Engineer: The target is a DUF3892 domain-containing protein from Alphaproteobacteria: MGAFQVTCHKPDNDDRDRRLQGVGGPGGGGWYRTIDAMITLIKGGDQFWTVDQKGNSVWIIVAERNGREYIKTQSDGLEPNNLLALPVCP

The starting nanobody, numbered sequentially like the target, is: QVQLVESGGSLVQPGGSLRLSCAASGRTFGLRTVGWFRQAPGKEREFVAAISLSGGSTNYADSAKGRFTLSRDNTKNTVYLQMNSLKPDDTAVYYCAAGYAILPSREEEDYTYWGQGTQVTVSS

In silico complex, binder last:
Amino acid sequence: MGAFQVTCHKPDNDDRDRRLQGVGGPGGGGWYRTIDAMITLIKGGDQFWTVDQKGNSVWIIVAERNGREYIKTQSDGLEPNNLLALPVCP
Amino acid sequence: QVQLVESGGSLVQPGGSLRLSCAASGRTFGLRTVGWFRQAPGKEREFVAAISLSGGSTNYADSAKGRFTLSRDNTKNTVYLQMNSLKPDDTAVYYCAAGYAILPSREEEDYTYWGQGTQVTVSS
């Protein structure tokens, strides 16, 4: 099990519940995962984090909206939990 | 694929105590947070308390601080809510919830699995 940084996203502007196709990061020369793959990895015990707009490290977690699972930052802080603020993945 | 069962709800007098239990079964690997929420008649469901399963850190609603205590049995996939100094305003259905949040969360959307609830009634 590991802790991995997420640094980018791919939006899904047509999916109002999830808002994302997937996310990516720099480890291992660059990686990308769909939302479904991320949910599987998080439930399997892998931890993911990102840096919010204020420079704070925040955890990425599974959440539910309208009966559908998605991922979001765990904001018990000052910033919205919105992965859409990350750059778009290359 | 995860089931949560609450128990321990009953009728008590003001000033009394109850201990609620939340037992988890099924594919519980990877769960990181258990929370308690409650819903009184005619009101929105509200956060009560949550505990991280890895580090034991806790988060309590203001209404619960100093009166309610979370604990867990390290061997049984069970979380307890000890409720002391109960007041009529604590009357509600109490729900256990579990999820994959790393920190104890106040947000209902951060919880994937929910129990059916247990009734607590505080009445003179």
């Amino acid at each position: 099990m590991g802790a991995f940084q997420v640094t980018c996203h791919k939006p899904d502007n047509d999916d109002r519940d999830r808002r994302l196709q997937g996310v990516g990061g720099p480890g291992g020369g660059g990686w990308y995962r769909t939302i479904d793959a991320m949910i599987t990895l998080i439930k399997g015990g892998d931890q993911f984090w990102t840096v919010d707009q204020k420079g704070n490290s925040v955890w990425i977690i599974v959440a539910e909206r309208n009966g559908r699972e998605y991922i979001k930052t765990q904001s018990d802080g000052l910033e919205p939990n919105n992965l859409l603020a990350l750059p778009v993945c290359p | 694929q995860v089931q949560l069962v609450e128990s321990g709800g009953s009728l008590v007098q003001p000033g009394g105590s109850l201990r609620l239990s939340c037992a988890a079964s099924g594919r519980t690997f990877g769960l990181r947070t258990v929370g308690w929420f409650r819903q009184a008649p005619g009101k929105e469901r509200e956060f009560v308390a949550a505990i991280s399963l890895s580090g034991g850190s806790t988060n309590y609603a203001d209404s619960a601080k100093g009166r309610f205590t979370l604990s867990r049995d390290n061997t049984k996939n069970t979380v307890y809510l000890q409720m002391n100094s109960l007041k009529p305003d604590d009357t509600a259905v109490y729900y256990c919830a579990a999820g994959y949040a790393i920190l104890p969360s106040r947000e209902e959307e951060d919880y994937t699995y929910w129990g059916q609830g247990t009734q607590v009634t505080v009445s003179s």

Analyst: All structures and binding effects discussed here are computed, not measured.

Engineer: Does p.Phe29Tyr/p.Gly30Thr/p.Ile102Pro improve binding to the target?

Analyst: Yes, it is predicted to, and this variant becomes the baseline. In CDR1, Gly30 only grazes target Lys43, whereas Thr30 hydrogen-bonds to that residue's backbone and rests against Gly44 and Gly45. Tyr29 gives up the contact Phe29 has with target Gly44. In CDR3, Pro102 stays on target Trp59 but loses Gln47 and the backbone hydrogen bond to Gln74, while binder Tyr100 trades target Val62 for Ile42. Thr30 plausibly drives the gain, since glycines leave backbone accessible to a small polar side chain, but it is not tested alone.

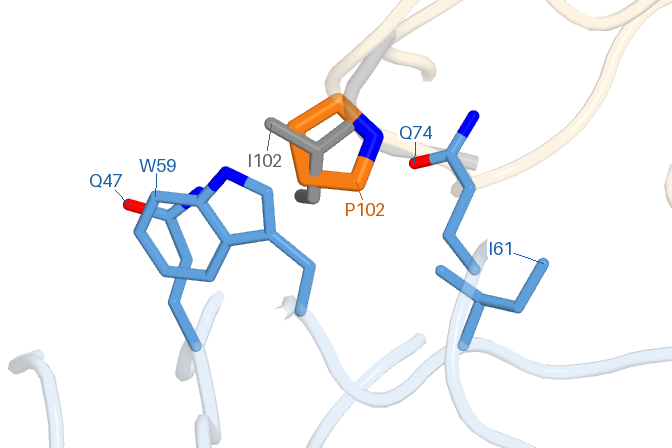
The p.Ile102Pro site with target Gln47, Trp59, Ile61 and Gln74, showing the old side chain in gray, the new in orange and target residues in blue. Here and below, any dashes link polar atoms that lie close in one sampled model; the description keeps to bonds found in a majority of the models.

Engineer: How does p.Pro102Asp/p.Glu109Lys alter the way the binder recognises the target?

Analyst: Predicted recognition worsens sharply, and the binder has no reliable placement. In the baseline, CDR3 Glu109 pairs backbone to backbone with target Glu64, hydrogen-bonds to Tyr70 and forms a salt bridge with Lys72. Lysine would bring a positive charge to that positive neighbour, while Asp102 would put a charge against target Trp59. Either could be responsible.

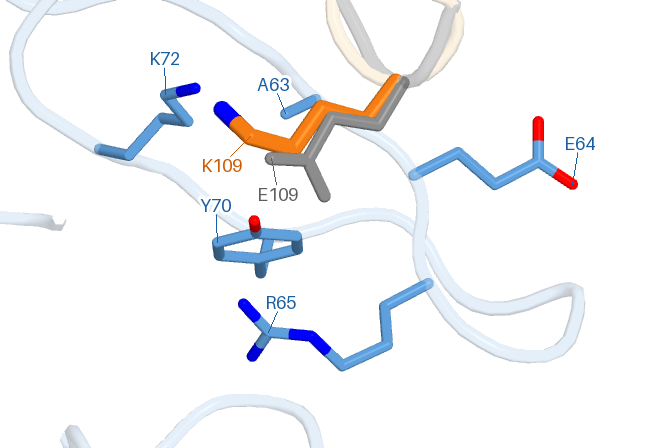
The p.Glu109Lys site, overlaid on the earlier pose, with target Glu64, Tyr70 and Lys72.

Engineer: What is the expected effect of p.Arg32Thr/p.Glu107Thr/p.Tyr113Arg on binding?

Analyst: It is expected to diminish binding. Arg32 in CDR1 hydrogen-bonds to the backbone of target Gly45 and lies against Gln47, and the shorter threonine holds neither. Binder positions 107 and 113 make only marginal contact before or after. Binder Thr112 gains target Val62 and Ala63, but the Tyr100 contact with target Ile42 and the Glu109 salt bridge disappear. The lost reach at 32 may contribute, though the effects cannot be separated.

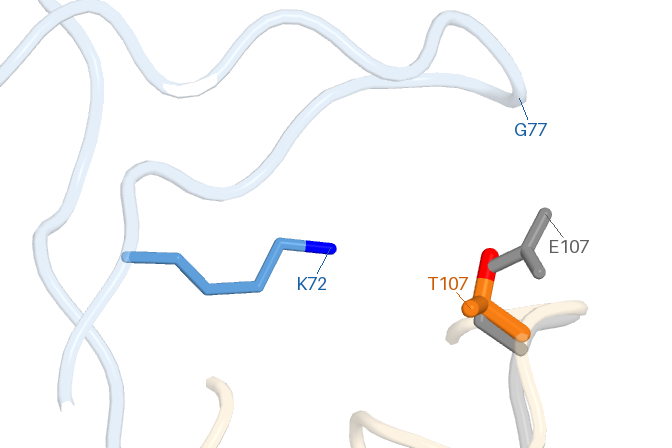
The p.Glu107Thr site with target Lys72 and Gly77.

Engineer: Does p.Glu109Trp weaken binding?

Analyst: Yes, severely in the prediction, with no dependable docking left. This lone substitution shows that position 109 matters. A bulky indole probably cannot stand in for a carboxylate that accepts a hydrogen bond from target Tyr70 and complements Lys72.

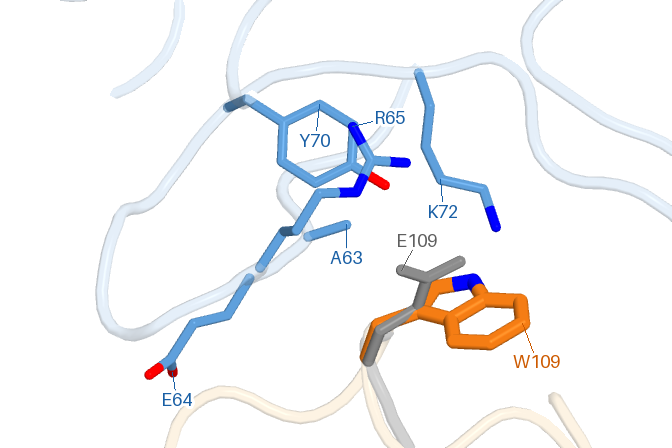
The p.Glu109Trp site, overlaid on the earlier pose, with target Glu64, Tyr70 and Lys72.

Engineer: Estimate whether p.Tyr100Leu/p.Leu103Ile/p.Glu107Asp improves, impairs or maintains binding.

Analyst: It likely impairs binding greatly, as the modelled complex becomes uncertain. In the baseline's CDR3, Tyr100 lies against Ile42 and Lys43 of a target helix, and Leu103 touches target Trp59 and Gln74, with a backbone hydrogen bond to the latter. Leucine lacks tyrosine's broad ring, and isoleucine branches closer to the backbone than leucine, so either may fit poorly. Glu107 has little contact to lose.

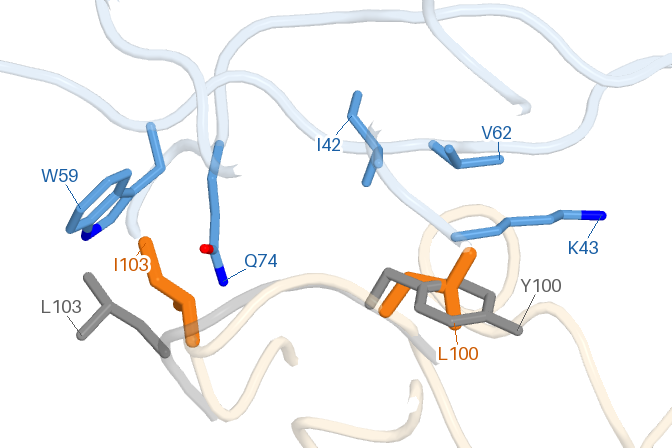
The p.Tyr100Leu/p.Leu103Ile sites, overlaid on the earlier pose, with target Ile42, Lys43, Trp59 and Gln74.

Engineer: Would the binder bind better or worse after p.Glu109Leu?

Analyst: Much worse, by prediction, and it finds no convincing position. Leucine is close to glutamate in size, so bulk alone is unlikely to explain the tryptophan result. Both replacements remove the polar group facing target Tyr70 and Lys72, which suggests that this chemistry is what counts.

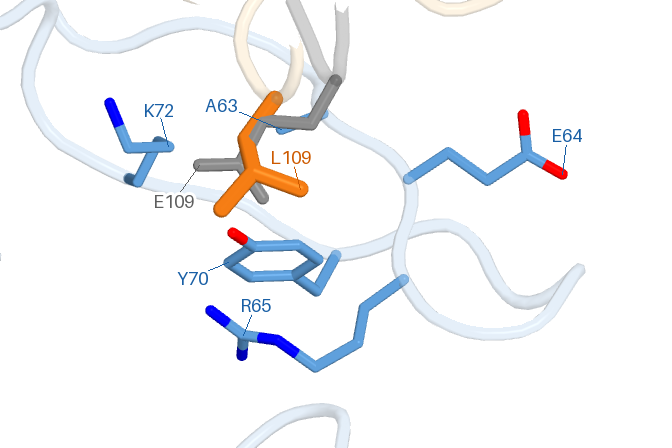
The p.Glu109Leu site with target Glu64, Tyr70 and Lys72.

Engineer: Does p.Tyr100Phe/p.Tyr111Val improve binding to the target?

Analyst: No, predicted binding is far worse, without a trustworthy arrangement of the chains. Phenylalanine keeps the ring that meets target Ile42 and Lys43, dropping only the hydroxyl. Binder Tyr111 merely brushes target Glu64, but it might support the shape of CDR3. The contacts do not explain a loss this large.

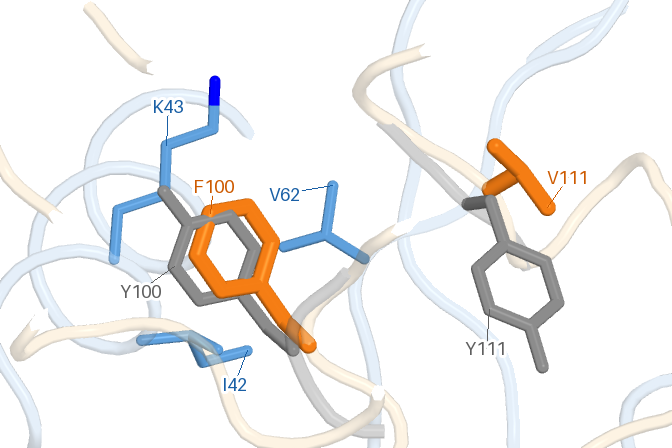
The p.Tyr100Phe/p.Tyr111Val variant, overlaid on the earlier pose, with target Ile42, Lys43 and Val62.

Engineer: How does p.Tyr113Gln alter the way the binder recognises the target?

Analyst: Predicted recognition is essentially unchanged, so the baseline stays. Tyr113 only skims target Lys43, and glutamine makes no lasting contact. Binder Thr112 settles against target Val62 and Ala63, while Glu109 loses its salt bridge to Lys72. Those shifts may offset each other, or that bridge may be only part of what Glu109 offers.

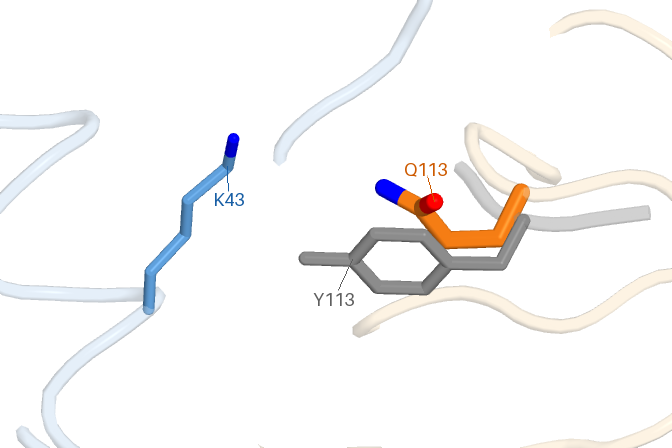
The p.Tyr113Gln site with target Lys43.

Engineer: What is the expected effect of p.Tyr100Gln/p.Ala101Tyr on binding?

Analyst: It is expected to diminish binding greatly, leaving the docking unresolved. Glutamine removes the aromatic surface against target Ile42 and Lys43. Next door, tyrosine needs far more room than Ala101, which sits by target Ile61. Lost packing and crowding are both plausible causes.

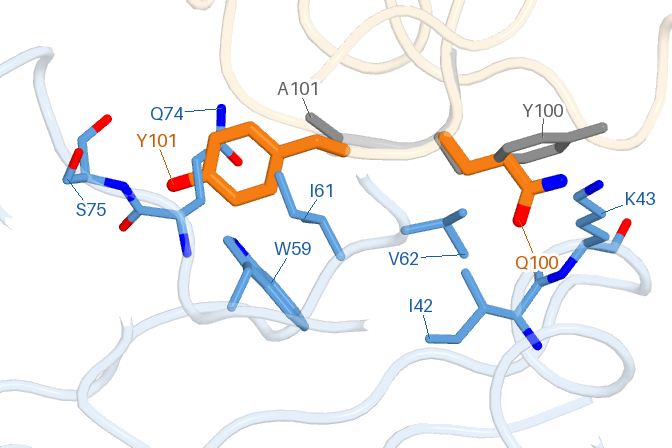
The p.Tyr100Gln/p.Ala101Tyr sites, overlaid on the earlier pose, with target Ile42, Lys43, Ile61 and Gln74.

Engineer: Does p.Arg32Lys/p.Pro102Met weaken binding?

Analyst: No, it is predicted to strengthen it, and both substitutions join the baseline. Met102 lies against target Gln47 as well as Trp59 and restores the backbone hydrogen bond to Gln74. Unlike proline, it has a backbone NH and a long, flexible side chain suited to an aromatic surface. Meanwhile, Lys32 loses arginine's hydrogen bond and only grazes target Gly45 and Gln47, and binder Leu103 leaves Trp59. The contacts point to methionine, though no variant isolates it.

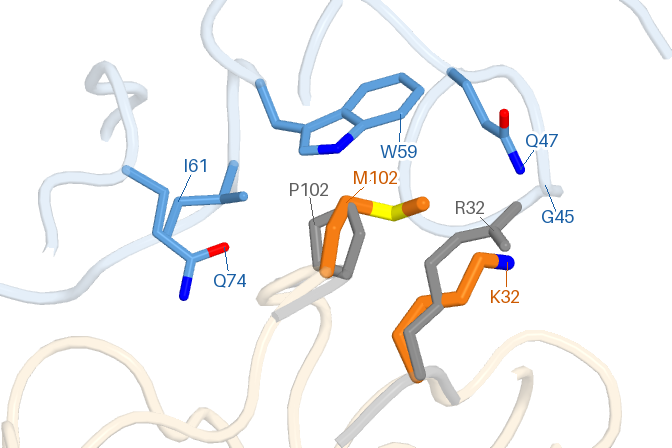
The p.Arg32Lys/p.Pro102Met sites with target Gly45, Gln47, Trp59 and Gln74.

Engineer: Estimate whether p.Tyr100Met/p.Met102Ile improves, impairs or maintains binding.

Analyst: It likely impairs binding severely, with no clear bound position predicted. Ile102 reaches target Gln47, Trp59 and Gln74 in the starting design, just as methionine does now. Suspicion therefore falls mainly on Met100, which may not replace a flat ring against the target helix.

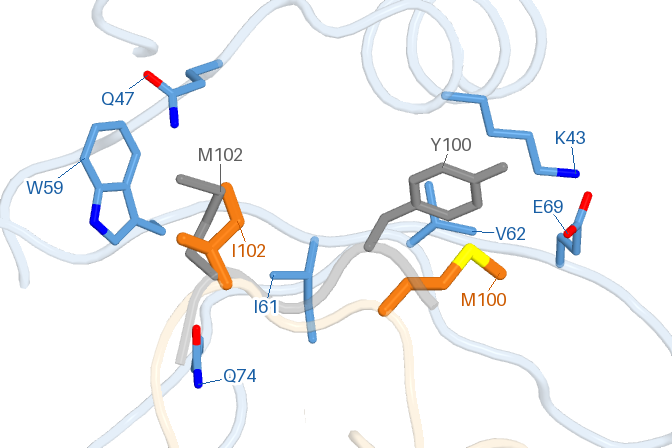
The p.Tyr100Met/p.Met102Ile sites with target Lys43, Gln47, Trp59, Val62 and Gln74.

Engineer: Would the binder bind better or worse after p.Thr112Ile?

Analyst: Better, according to the prediction, and Ile112 is carried forward. Thr112, late in CDR3, makes only glancing contact with target Lys43, Val62, Glu64 and Glu69. Isoleucine sits firmly against Val62 and Ala63 on the target strand. It keeps threonine's branching but replaces the hydroxyl with a larger nonpolar group, which probably suits this hydrophobic patch. The gain belongs to this substitution alone.

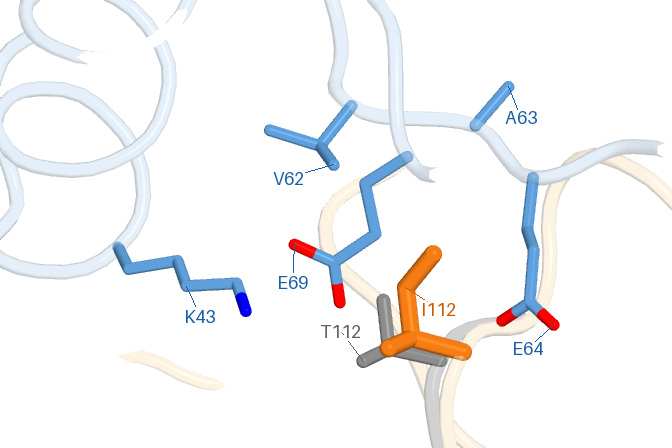
The p.Thr112Ile site with target Lys43, Val62, Ala63, Glu64 and Glu69.

Engineer: Does p.Thr30Asn/p.Glu109Arg/p.Ile112Ser improve binding to the target?

Analyst: No, it makes predicted binding far worse. Arg109 keeps the backbone pairing with target Glu64, but loses the Tyr70 hydrogen bond and places a positive charge near Lys72. Ser112 gives up the packing against target Val62 and Ala63. Asn30 adds a hydrogen bond to the backbone of target Gly44, and binder Ala101 gains contact with Ile61, but these apparently cannot make up for the losses.

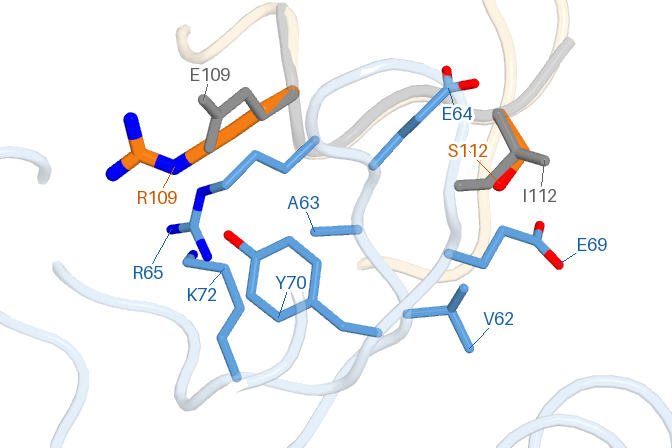
The p.Glu109Arg/p.Ile112Ser sites with target Val62, Ala63, Glu64, Tyr70 and Lys72.

Engineer: How does p.Glu109Lys/p.Asp110Gln alter the way the binder recognises the target?

Analyst: Predicted recognition deteriorates badly, and the binder's placement becomes unreliable. In the current baseline, Glu109 hydrogen-bonds to target Tyr70, while Asp110 touches Ile61 and supplies the salt bridge to Lys72. The variant turns this acidic pair into a net positive one, probably a poor match for that lysine. The share due to Asp110 is unknown.

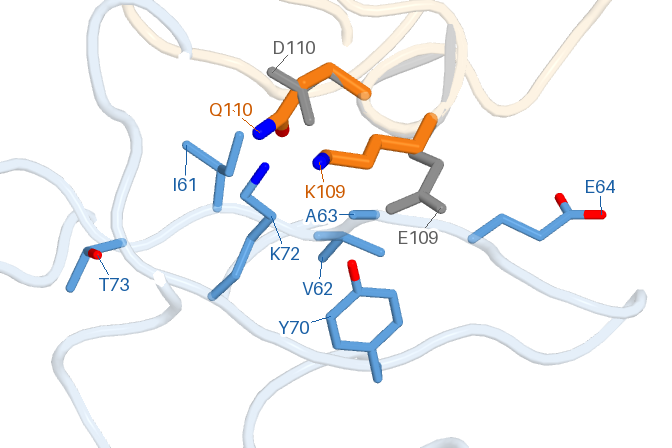
The p.Glu109Lys/p.Asp110Gln sites, overlaid on the earlier pose, with target Ile61, Glu64, Tyr70 and Lys72.

Engineer: What is the expected effect of p.Arg27Thr/p.Tyr100Ile/p.Met102Leu on binding?

Analyst: A large loss is expected, with no credible docking. Arg27 in CDR1 has no persistent target contact, and leucine keeps position 102 hydrophobic beside target Trp59. Tyr100 by now spans target Ile42, Lys43 and Val62, which the shorter isoleucine may be unable to do. That is the likeliest cause, though unproven.

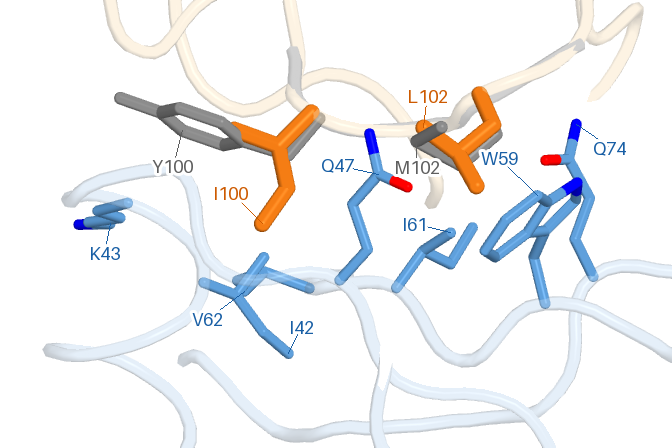
The p.Tyr100Ile/p.Met102Leu sites, overlaid on the earlier pose, with target Ile42, Lys43, Gln47, Trp59 and Val62.

Engineer: Does p.Leu103Val/p.Ile112Leu/p.Tyr113Gly weaken binding?

Analyst: Yes, it is predicted to weaken it greatly. Val103 keeps the backbone hydrogen bond to target Gln74 but no longer packs against it, and binder Thr30 loses target Gly45. Leu112 retains target Val62 and Ala63 and extends to the acidic Glu64 and Glu69, less natural partners for a nonpolar group. Gly113 removes little contact but could loosen the loop. No single cause can be assigned.

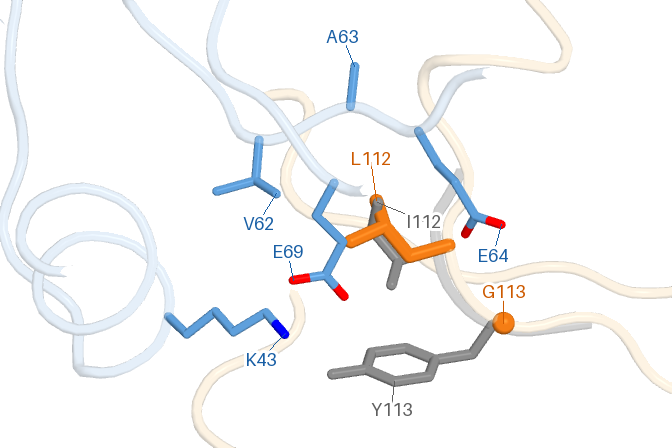
The p.Ile112Leu/p.Tyr113Gly sites with target Lys43, Val62, Ala63, Glu64 and Glu69.

Engineer: Estimate whether p.Ala101Val improves, impairs or maintains binding.

Analyst: It likely impairs binding. Ala101 sits lightly by target Ile61 and Gln74, and valine presses against both, but binder Leu103 then loses its packing with Gln74. The extra bulk seems to displace a useful neighbour, so more contact at one position need not improve the interface.

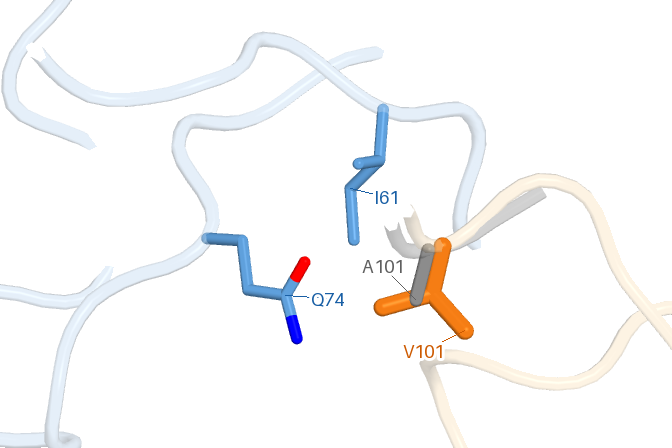
The p.Ala101Val site with target Ile61 and Gln74.

Engineer: Would the binder bind better or worse after p.Tyr100Asn/p.Met102Gln?

Analyst: Far worse, apparently, since no well-defined complex is predicted. Tyr100 covers target Ile42, Lys43 and Val62, and Met102 covers Gln47 and Trp59. Polar amides are probably poor substitutes on these largely nonpolar contact surfaces, and asparagine is also much shorter than tyrosine.

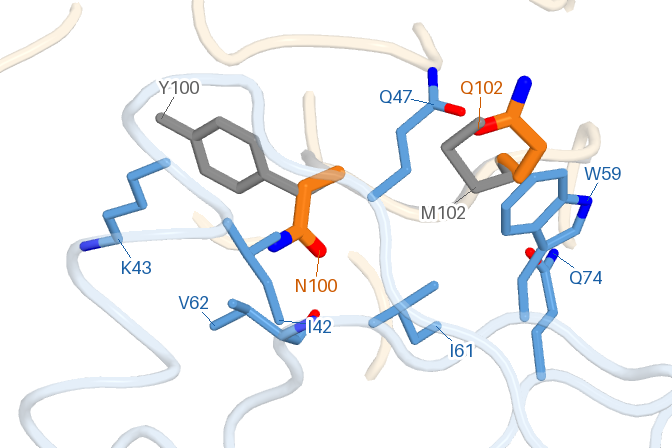
The p.Tyr100Asn/p.Met102Gln sites, overlaid on the earlier pose, with target Ile42, Lys43, Gln47, Trp59 and Val62.

Engineer: Does p.Leu103Gly/p.Ile112Leu improve binding to the target?

Analyst: No, predicted binding is much worse. Gly103 loses both the packing and the backbone hydrogen bond with target Gln74, perhaps because the loop becomes more flexible. Leu112 keeps target Val62 and Ala63 and again reaches Glu64. Both variants carrying Leu112 also shorten residue 103, so neither change can be blamed alone.

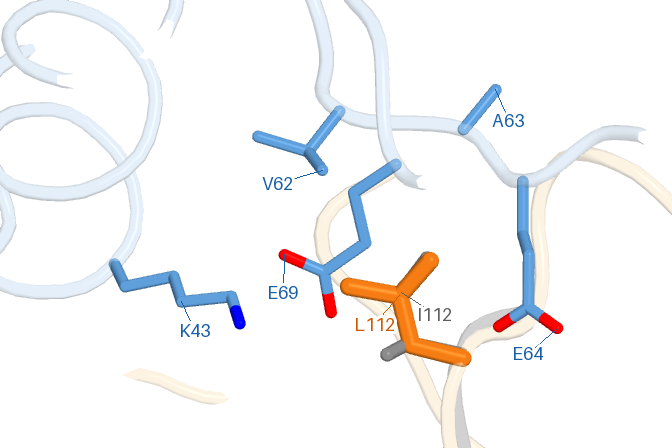
The p.Ile112Leu site with target Val62, Ala63, Glu64 and Glu69.

Engineer: Which design is best overall?

Analyst: The one carrying p.Phe29Tyr/p.Gly30Thr/p.Arg32Lys/p.Ile102Met/p.Thr112Ile. It is predicted to bind far better than the start, with a confidently modelled interface: QVQLVESGGSLVQPGGSLRLSCAASGRTYTLKTVGWFRQAPGKEREFVAAISLSGGSTNYADSAKGRFTLSRDNTKNTVYLQMNSLKPDDTAVYYCAAGYAMLPSREEEDYIYWGQGTQVTVSS

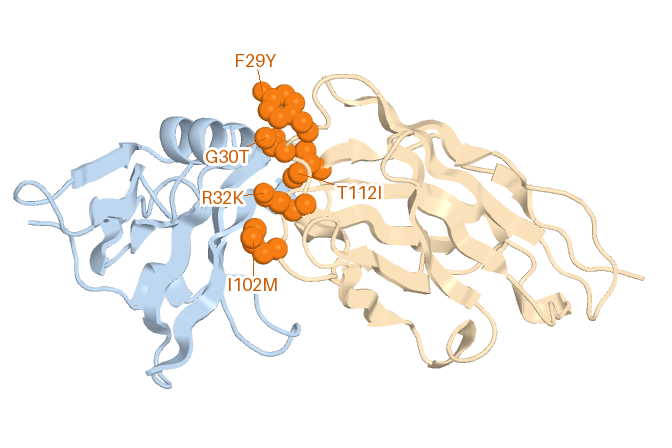
The whole final complex, with the target pale blue, the binder pale orange and side chains that differ from the start as orange spheres.

Engineer: What does this target want from a binder?

Analyst: The predictions favor an interface carried mostly by CDR3. They favor tyrosine at 100 against target Ile42, Lys43 and Val62, a small alanine at 101, methionine at 102 over Gln47 and Trp59, and leucine at 103, with the backbones of 102 and 103 hydrogen-bonded to Gln74. Acidic Glu109 and Asp110 suit target Tyr70 and Lys72, and isoleucine at 112 suits Val62 and Ala63. In CDR1, threonine at 30 engages the target backbone at the end of the helix, while position 113 in CDR3 tolerates glutamine.

They disfavor hydrophobic or positive residues at 109 and extra bulk at 101. Every variant that replaces Tyr100 or Leu103 also fares far worse, so both are best kept, although neither is ever changed alone.